The target was a cytoplasmic protein from Pseudomonas.

Target sequence: MNHFDTELEKSLKTDNIHYERLPKKDEENLINKIQQKITFSGSQINWKILQNATDLSHIDKSLAFSEISEKLNSLGVQRVIFLGDSAIEYAYSIAIADLRRALDIFAEFPQHTYIFPEQLHWIACLAFEGHIDYADLPYDEA

Starting binder sequence: SMSKEEAEEIKKLIEKYLEVSERTKKQPATEEDRKELLKIGEKIVDEMPEDEDFKGLKEFGEYIVGDYPKAFKKLAKHMLAYLEDILK

A model of the two together, with the target as the first chain:
């Protein structure tokens, strides 16, 4: 485990955030599911083709994180996955009650941080370029 | 793994980078300020080891050092914290 994950987990523990580090196999399955469901334009999600895509990049960061938290809470999920593509090696499952504080912690790491429920019917990204976006994704039902 | 001597060298570069960043926080930063920050930042990346603790971060650092200075500053701060832990 690289040092950045060690530092992240220290911060989560200090703030009493309920988290689970996911096994690498589970992370690989999530990455595969993202790649199957989401079209990328280079290294970034192609937000323009997603349903209800919302750009929060121009509002206060605290308000943006509050809106993301409200959206995820409205989905009725108990846990939310944080997946990074650069600095943080592992994916983390975070209890919904701790979501708002977790956003502040993960945002301090220079990466694309993807935030989504396990069902992957919604996704947000905190990008190191400064973008904050979210969108609806289709459900997996046949 | 990184030796103490390597850690000391990179720590000095990061401290210089952050010092210059704070000194040049007047708005807007000049072309000369950006060139100095880039020069120091590129040297930090060049000195970064390719070991388990820095897996993939050298390539990422190369990508962000010039075009995303706010992200690079975050990377540098995390590296400084790590280096201070090793050098205790």
């Amino acid at each position: 485990m690289n040092h950045f994950d060690t530092e992240l987990e220290k911060s989560l523990k200090t703030d009493n955030i309920h988290y689970e580090r996911l096994p690498k196999k589970d992370e690989e399955n999530l990455i595969n599911k993202i790649q199957q469901k989401i079209t990328f334009s280079g290294s970034q999600i192609n937000w323009k083709i997603l349903q209800n895509a919302t750009d929060l990049s121009h509002i206060d960061k605290s308000l943006a994180f509050s809106e993301i938290s409200e959206k995820l809470n409205s989905l009725g999920v108990q846990r939310v996955i944080f997946l990074g593509d650069s600095a943080i090696e592992y994916a983390y499952s975070i209890a919904i009650a701790d979501l708002r504080r977790a956003l502040d912690i993960f945002a301090e790491f220079p990466q694309h941080t993807y935030i989504f429920p396990e069902q992957l019917h919604w996704i947000a990204c905190l990008a190191f370029e400064g973008h904050i976006d979210y969108a609806d994704l289709p459900y997996d039902e046949a | 793994s990184m030796s103490k001597e390597e850690a000391e060298e990179i720590k000095k570069l990061i401290e210089k980078y952050l010092e210059v960043s704070e000194r040049t926080k007047k708005q807007p930063a000049t072309e000369e300020d950006r060139k100095e920050l880039l020069k120091i930042g590129e040297k930090i990346v060049d000195e970064m080891p390719e070991d388990e603790d820095f897996k993939g971060l050298k390539e990422f650092g190369e990508y962000i050092v010039g075009d995303y200075p706010k992200a690079f500053k975050k990377l540098a701060k995390h590296m400084l914290a790590y280096l201070e832990d090793i050098l205790k």

All structures and binding effects described here were predicted by computation, not measured in a laboratory.

## Step 1: K74->Y + L75->I

In binder helix 4, K74 hydrogen-bonded to the target's A107 backbone and touched E108 and P110, while L75 rested against target F4 and P110. With both edits included, the binder was predicted to fall far short of the running best, the starting design. No reliable pose emerged, and neither edit could be blamed alone.

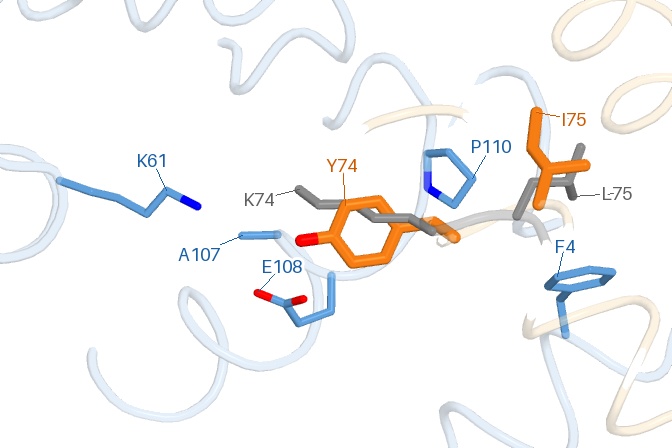
K74->Y + L75->I overlaid on the earlier pose, with old side chains gray, new ones orange, and target F4, K61, A107, E108 and P110 blue. Here and below, any dashes link polar atoms that lie close in one sampled model; the text follows the consensus of the predictions, so the two can differ.

## Step 2: I64->F + Y68->R

The binder's I64 (helix 3) and Y68 (loop) both touched target F128, and Y68 also met E129. The modelled interaction suffered badly. The variant could not be placed with confidence; added bulk or the lost tyrosine ring may have spoiled the fit.

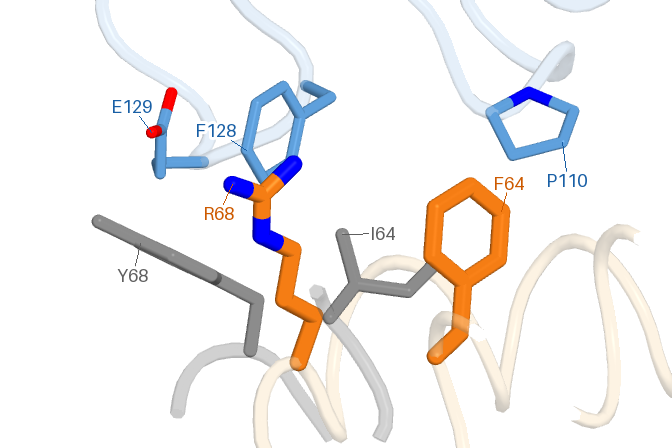
I64->F + Y68->R beside target P110, F128 and E129.

## Step 3: Y68->D

This edit changed only the binder's loop tyrosine, which lay against target F128 and E129. The computed verdict was strongly detrimental. No dependable pose was found, but aspartate plausibly lost the ring's packing and repelled E129.

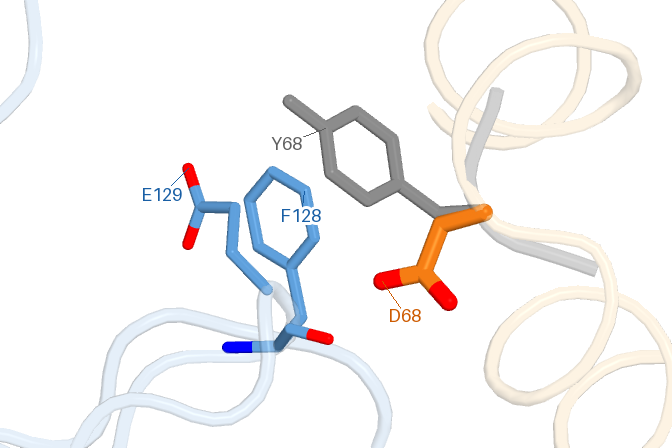
Y68->D overlaid on the earlier pose, with target F128 and E129.

## Step 4: E59->R

E59, in binder helix 3, had no lasting contact with the target. Once it became arginine, the binder was expected to grip far more loosely than the running best. Its placement was uncertain, and the contacts did not explain the loss.

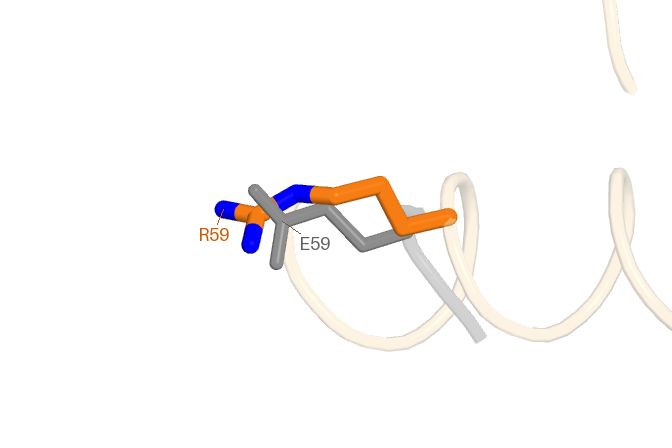
E59->R, with no target residue near enough to draw.

## Step 5: F60->P

F60, in binder helix 3, sat against target P110 and F128. With proline there, the binder was predicted to underperform the running best by a wide margin. No clear binding mode remained, probably because proline both removed the ring and disturbed the helix.

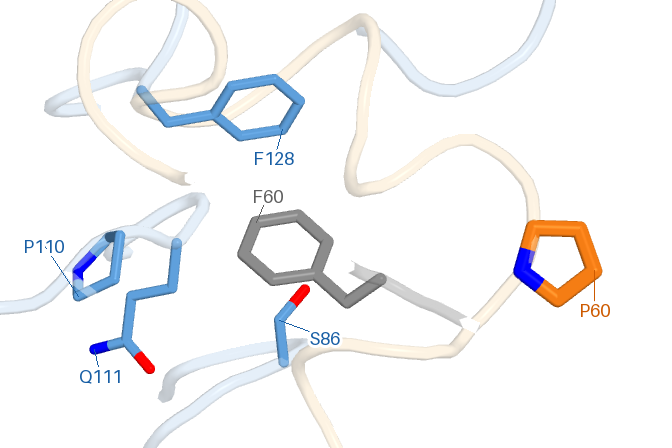
F60->P overlaid on the earlier pose, with target S86, P110, Q111 and F128.

## Step 6: A71->S

A71, in binder helix 4, touched target F128. The predicted interaction suffered greatly. The complex could not be modelled reliably, though a hydroxyl may have been a poor match for that nonpolar contact.

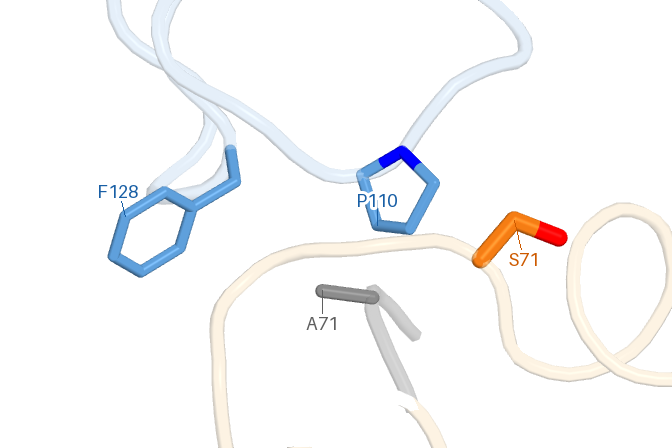
A71->S overlaid on the earlier pose, with target P110 and F128.

## Step 7: H78->F

H78, in binder helix 4, contacted target F4, E7 and F109, hydrogen-bonding to E7 and the E108 backbone. The computed verdict was strongly beneficial, and this variant became the running best.

F78 nestled against target F4, F109 and P110, a hydrophobic patch that apparently rewarded a nonpolar ring more than hydrogen bonds. The pose also shifted. Binder D53 gained a hydrogen bond to the target's H3 backbone, L57 reached target A87, and E52 approached the like-charged target E89. Binder Y63, I64 and Y68 lost their packing against target F128.

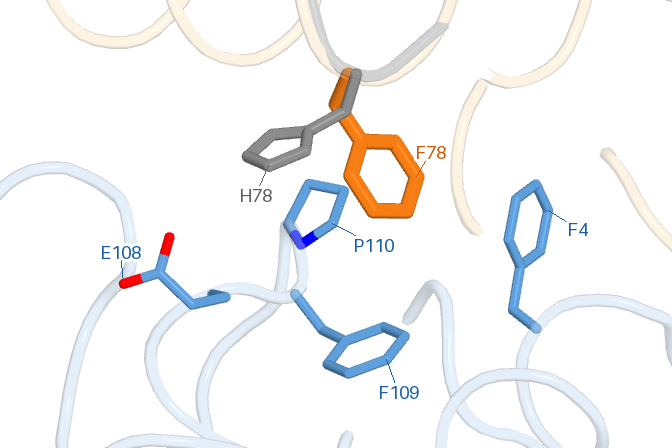
H78->F, with the old binder overlaid on the new pose, beside target F4, E108, F109 and P110.

## Step 8: Y63->E

Y63, in binder helix 3, now lay against target S43, H112 and E129 and hydrogen-bonded to Q44 and E129. After the edit, the binder was expected to hold the target far more loosely than the running best. No trustworthy pose emerged; glutamate likely sacrificed ring packing while bringing negative charge toward E129.

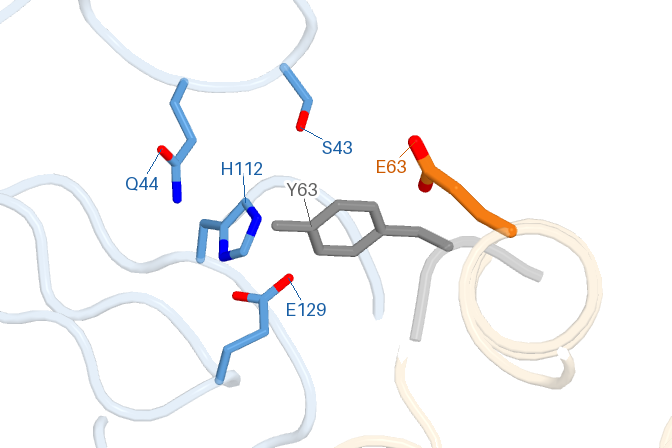
Y63->E beside target S43, Q44, H112 and E129.

## Step 9: G56->N + A71->Y

Binder G56, in helix 3, grazed target S86, and A71 now touched target E129. With this pair included, predicted binding fell far below the running best. The pose was unresolved, and either larger side chain may have lacked room.

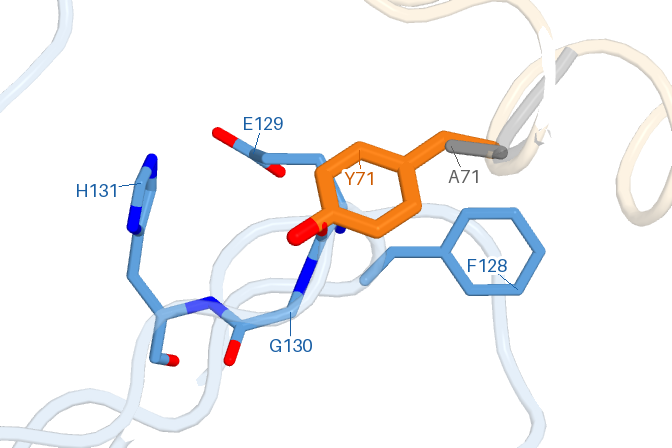
A71->Y overlaid on the earlier pose, with target F128, E129, G130 and H131.

## Step 10: E52->L + G56->H

The binder's loop residue E52 sat near target E89, while G56 just reached target S86. The modelled interaction suffered severely, leaving no convincing pose. Crowding at position 56 might have outweighed any relief of charge repulsion, but the edits were not tested separately.

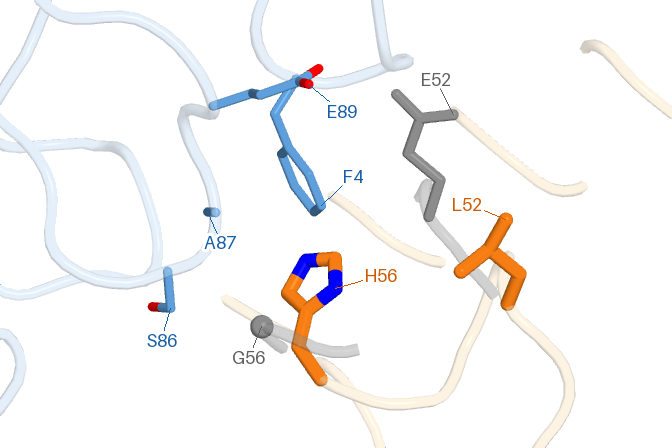
E52->L + G56->H beside target F4, S86, A87 and E89.

## Step 11: Y63->F + I64->L

Binder Y63 hydrogen-bonded to target Q44 and E129 and leaned on S43 and H112; I64 only brushed target E129. The computed verdict was beneficial, and both edits joined H78->F in the running best.

F63 fitted against target S43, Q44, H112 and E129, while L64 lightly touched target F128 and E129. The binder's G56 backbone gained a hydrogen bond to target S86. The ring at 63 seemed to matter more than its hydroxyl, although neither edit could be credited alone.

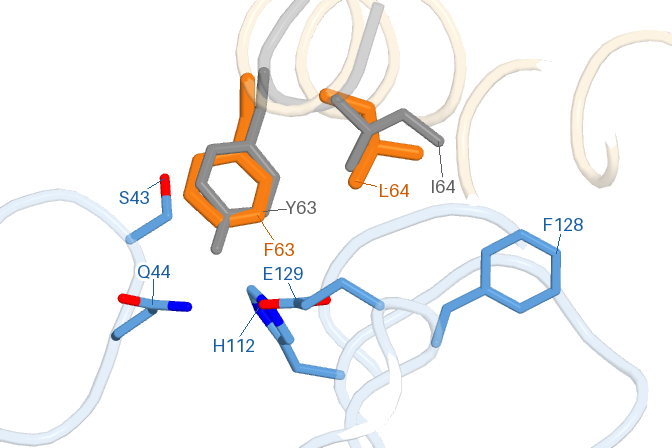
Y63->F + I64->L beside target S43, Q44, H112, F128 and E129.

## Step 12: F60->L + F63->E

Binder F60 now contacted target S86, P110, Q111, H112 and F128, and F63 covered target S43, Q44, H112 and E129. Once both were replaced, the predicted grip was looser than that of the running best.

L60 no longer reached Q111 or H112. E63 hydrogen-bonded to S43, Q44 and H112 but sat near the negative E129, and the hydrogen bonds from binder G56 and Y68 disappeared. The new bonds apparently did not make up for these costs.

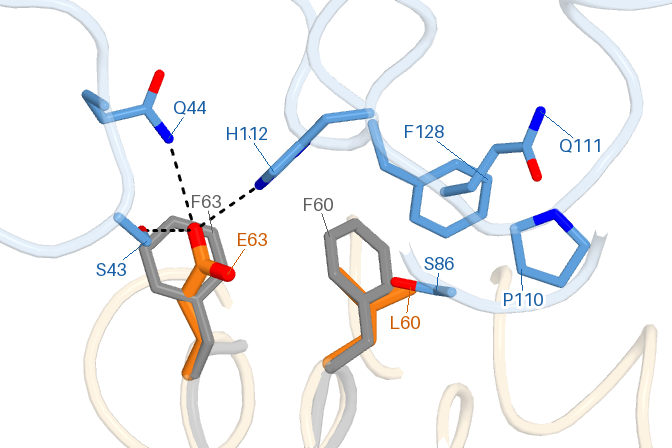
F60->L + F63->E beside target S43, Q44, S86, P110, Q111, H112 and F128.

## Step 13: Y68->D

In the shifted pose, binder Y68 hydrogen-bonded to target Q44 and rested on E129. With aspartate there, the binder was predicted to trail far behind the running best. D68 lay near E129, and binder F63 lost its packing against target Q44, H112 and E129, suggesting that repulsion loosened this whole region.

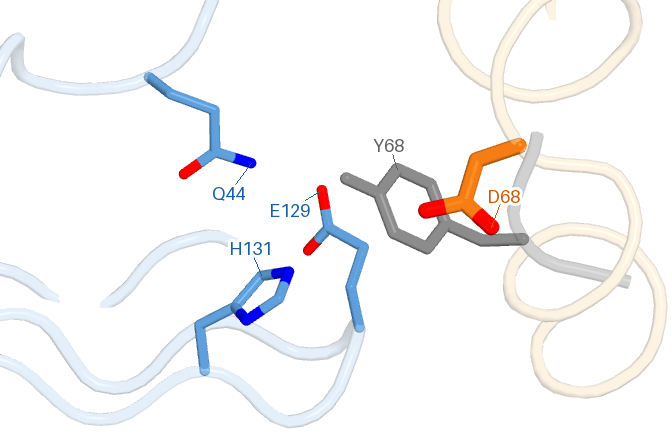
Y68->D beside target Q44, E129 and H131.

## Step 14: F60->Q + K74->R

Binder F60 occupied the patch around target P110, while K74 touched target F128 and hydrogen-bonded to its backbone. The predicted interaction suffered heavily.

Q60 hydrogen-bonded to target S86 but lost H112 and F128. R74 kept the lysine's contacts while lying near the positive target K61. Reduced packing, repulsion or both could have been responsible.

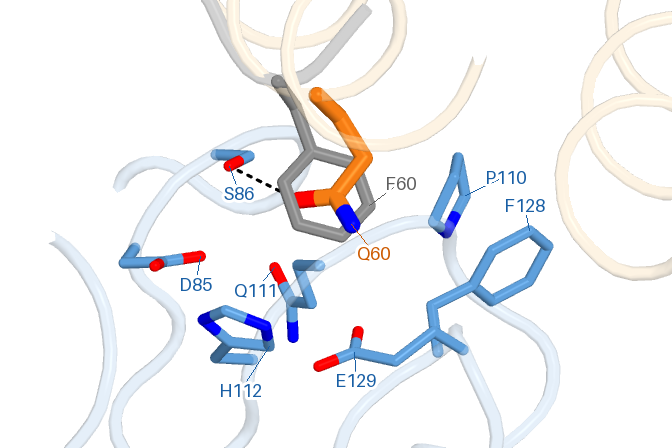
F60->Q beside target S86, P110, Q111, H112 and F128.

## Step 15: F60->L + F78->H

Both binder rings touched target P110, and F78 also met target F4 and F109. The computed verdict was strongly detrimental.

The pose moved again: H78 regained its original hydrogen bonds, L60 packed only against target S86 and A87, and binder E52 and D53 lost their bonds to target N2 and H3. Given step 7, restoring histidine probably contributed to the loss.

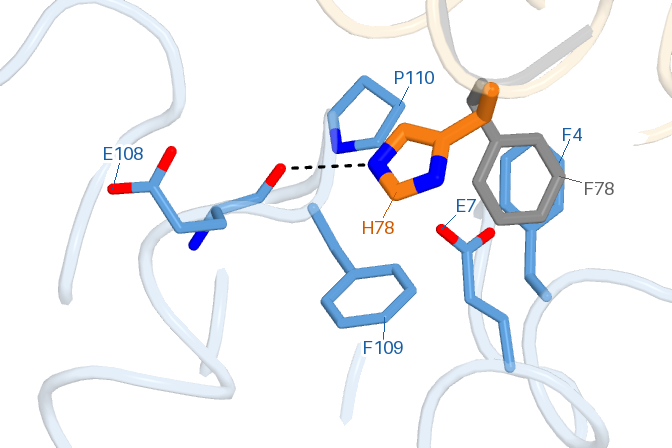
F78->H, with the old binder overlaid on the new pose, beside target F4, E7, E108, F109 and P110.

## Step 16: F63->E + Y68->D

Binder F63 and Y68 both contacted target Q44 and E129. After these edits, the binder was expected to grip much more loosely than the running best. E63 only skimmed target S43, D68 sat near E129, and binder F78 lost target F109. Acids again seemed poor substitutes for rings beside a glutamate.

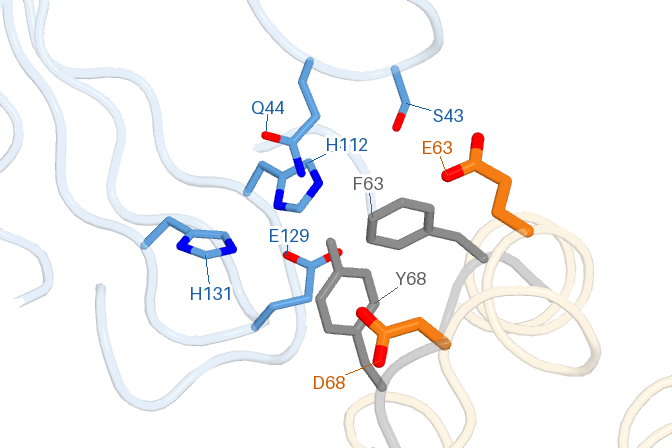
F63->E + Y68->D beside target S43, Q44, H112, E129 and H131.

## Step 17: E52->P + F63->R

Binder E52 hydrogen-bonded to the backbone of target M1 and N2, while F63 lay across target S43, Q44, H112 and E129. With both edits included, the binder was predicted to underperform the running best substantially.

P52 made no stable contact. R63 kept S43 and formed a salt bridge with target D85, but binder Y68 lost its bond to Q44. The salt bridge apparently could not offset the lost packing and hydrogen bonds.

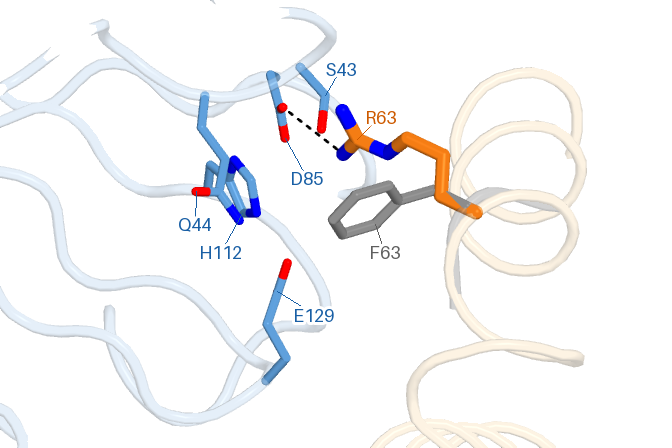
F63->R beside target S43, Q44, D85, H112 and E129.

## What the predictions favored

The overall best design carried H78->F + Y63->F + I64->L. It was predicted to bind far better than the start, with a confidently modelled interface.

Final binder sequence: SMSKEEAEEIKKLIEKYLEVSERTKKQPATEEDRKELLKIGEKIVDEMPEDEDFKGLKEFGEFLVGDYPKAFKKLAKFMLAYLEDILK

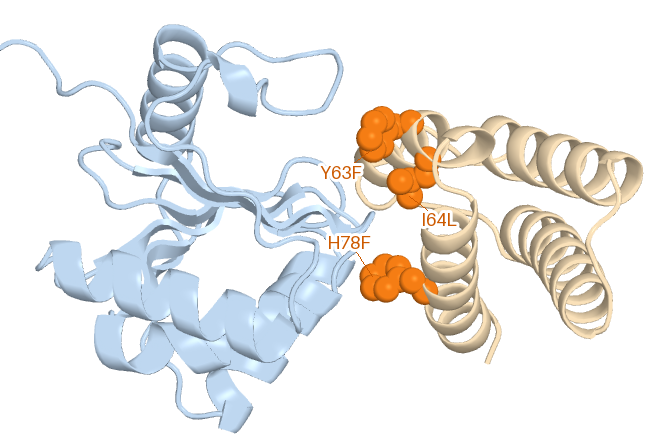
The final complex, with the target pale blue, the binder pale orange and side chains that differ from the start as orange spheres.

The predictions favored a nonpolar core: binder F78 against target F4, F109 and P110, and binder F60 against target P110, H112 and F128, supported by the binder's L57, L75 and Y82. Beside target Q44 and E129, they favored uncharged aromatic rings at binder positions 63 and 68. Binder E52, D53 and K74 added hydrogen bonds to the target backbone. Small residues appeared to suit 56 and 71, though larger ones were tried only in paired edits.

The clearest things to avoid were acids at 63 or 68, histidine at 78, proline at 60 and, in the starting pose, serine at 71 or arginine at 59. Every variant that gave up a ring at 60, 63 or 68 was predicted to bind worse, even when it gained new polar contacts.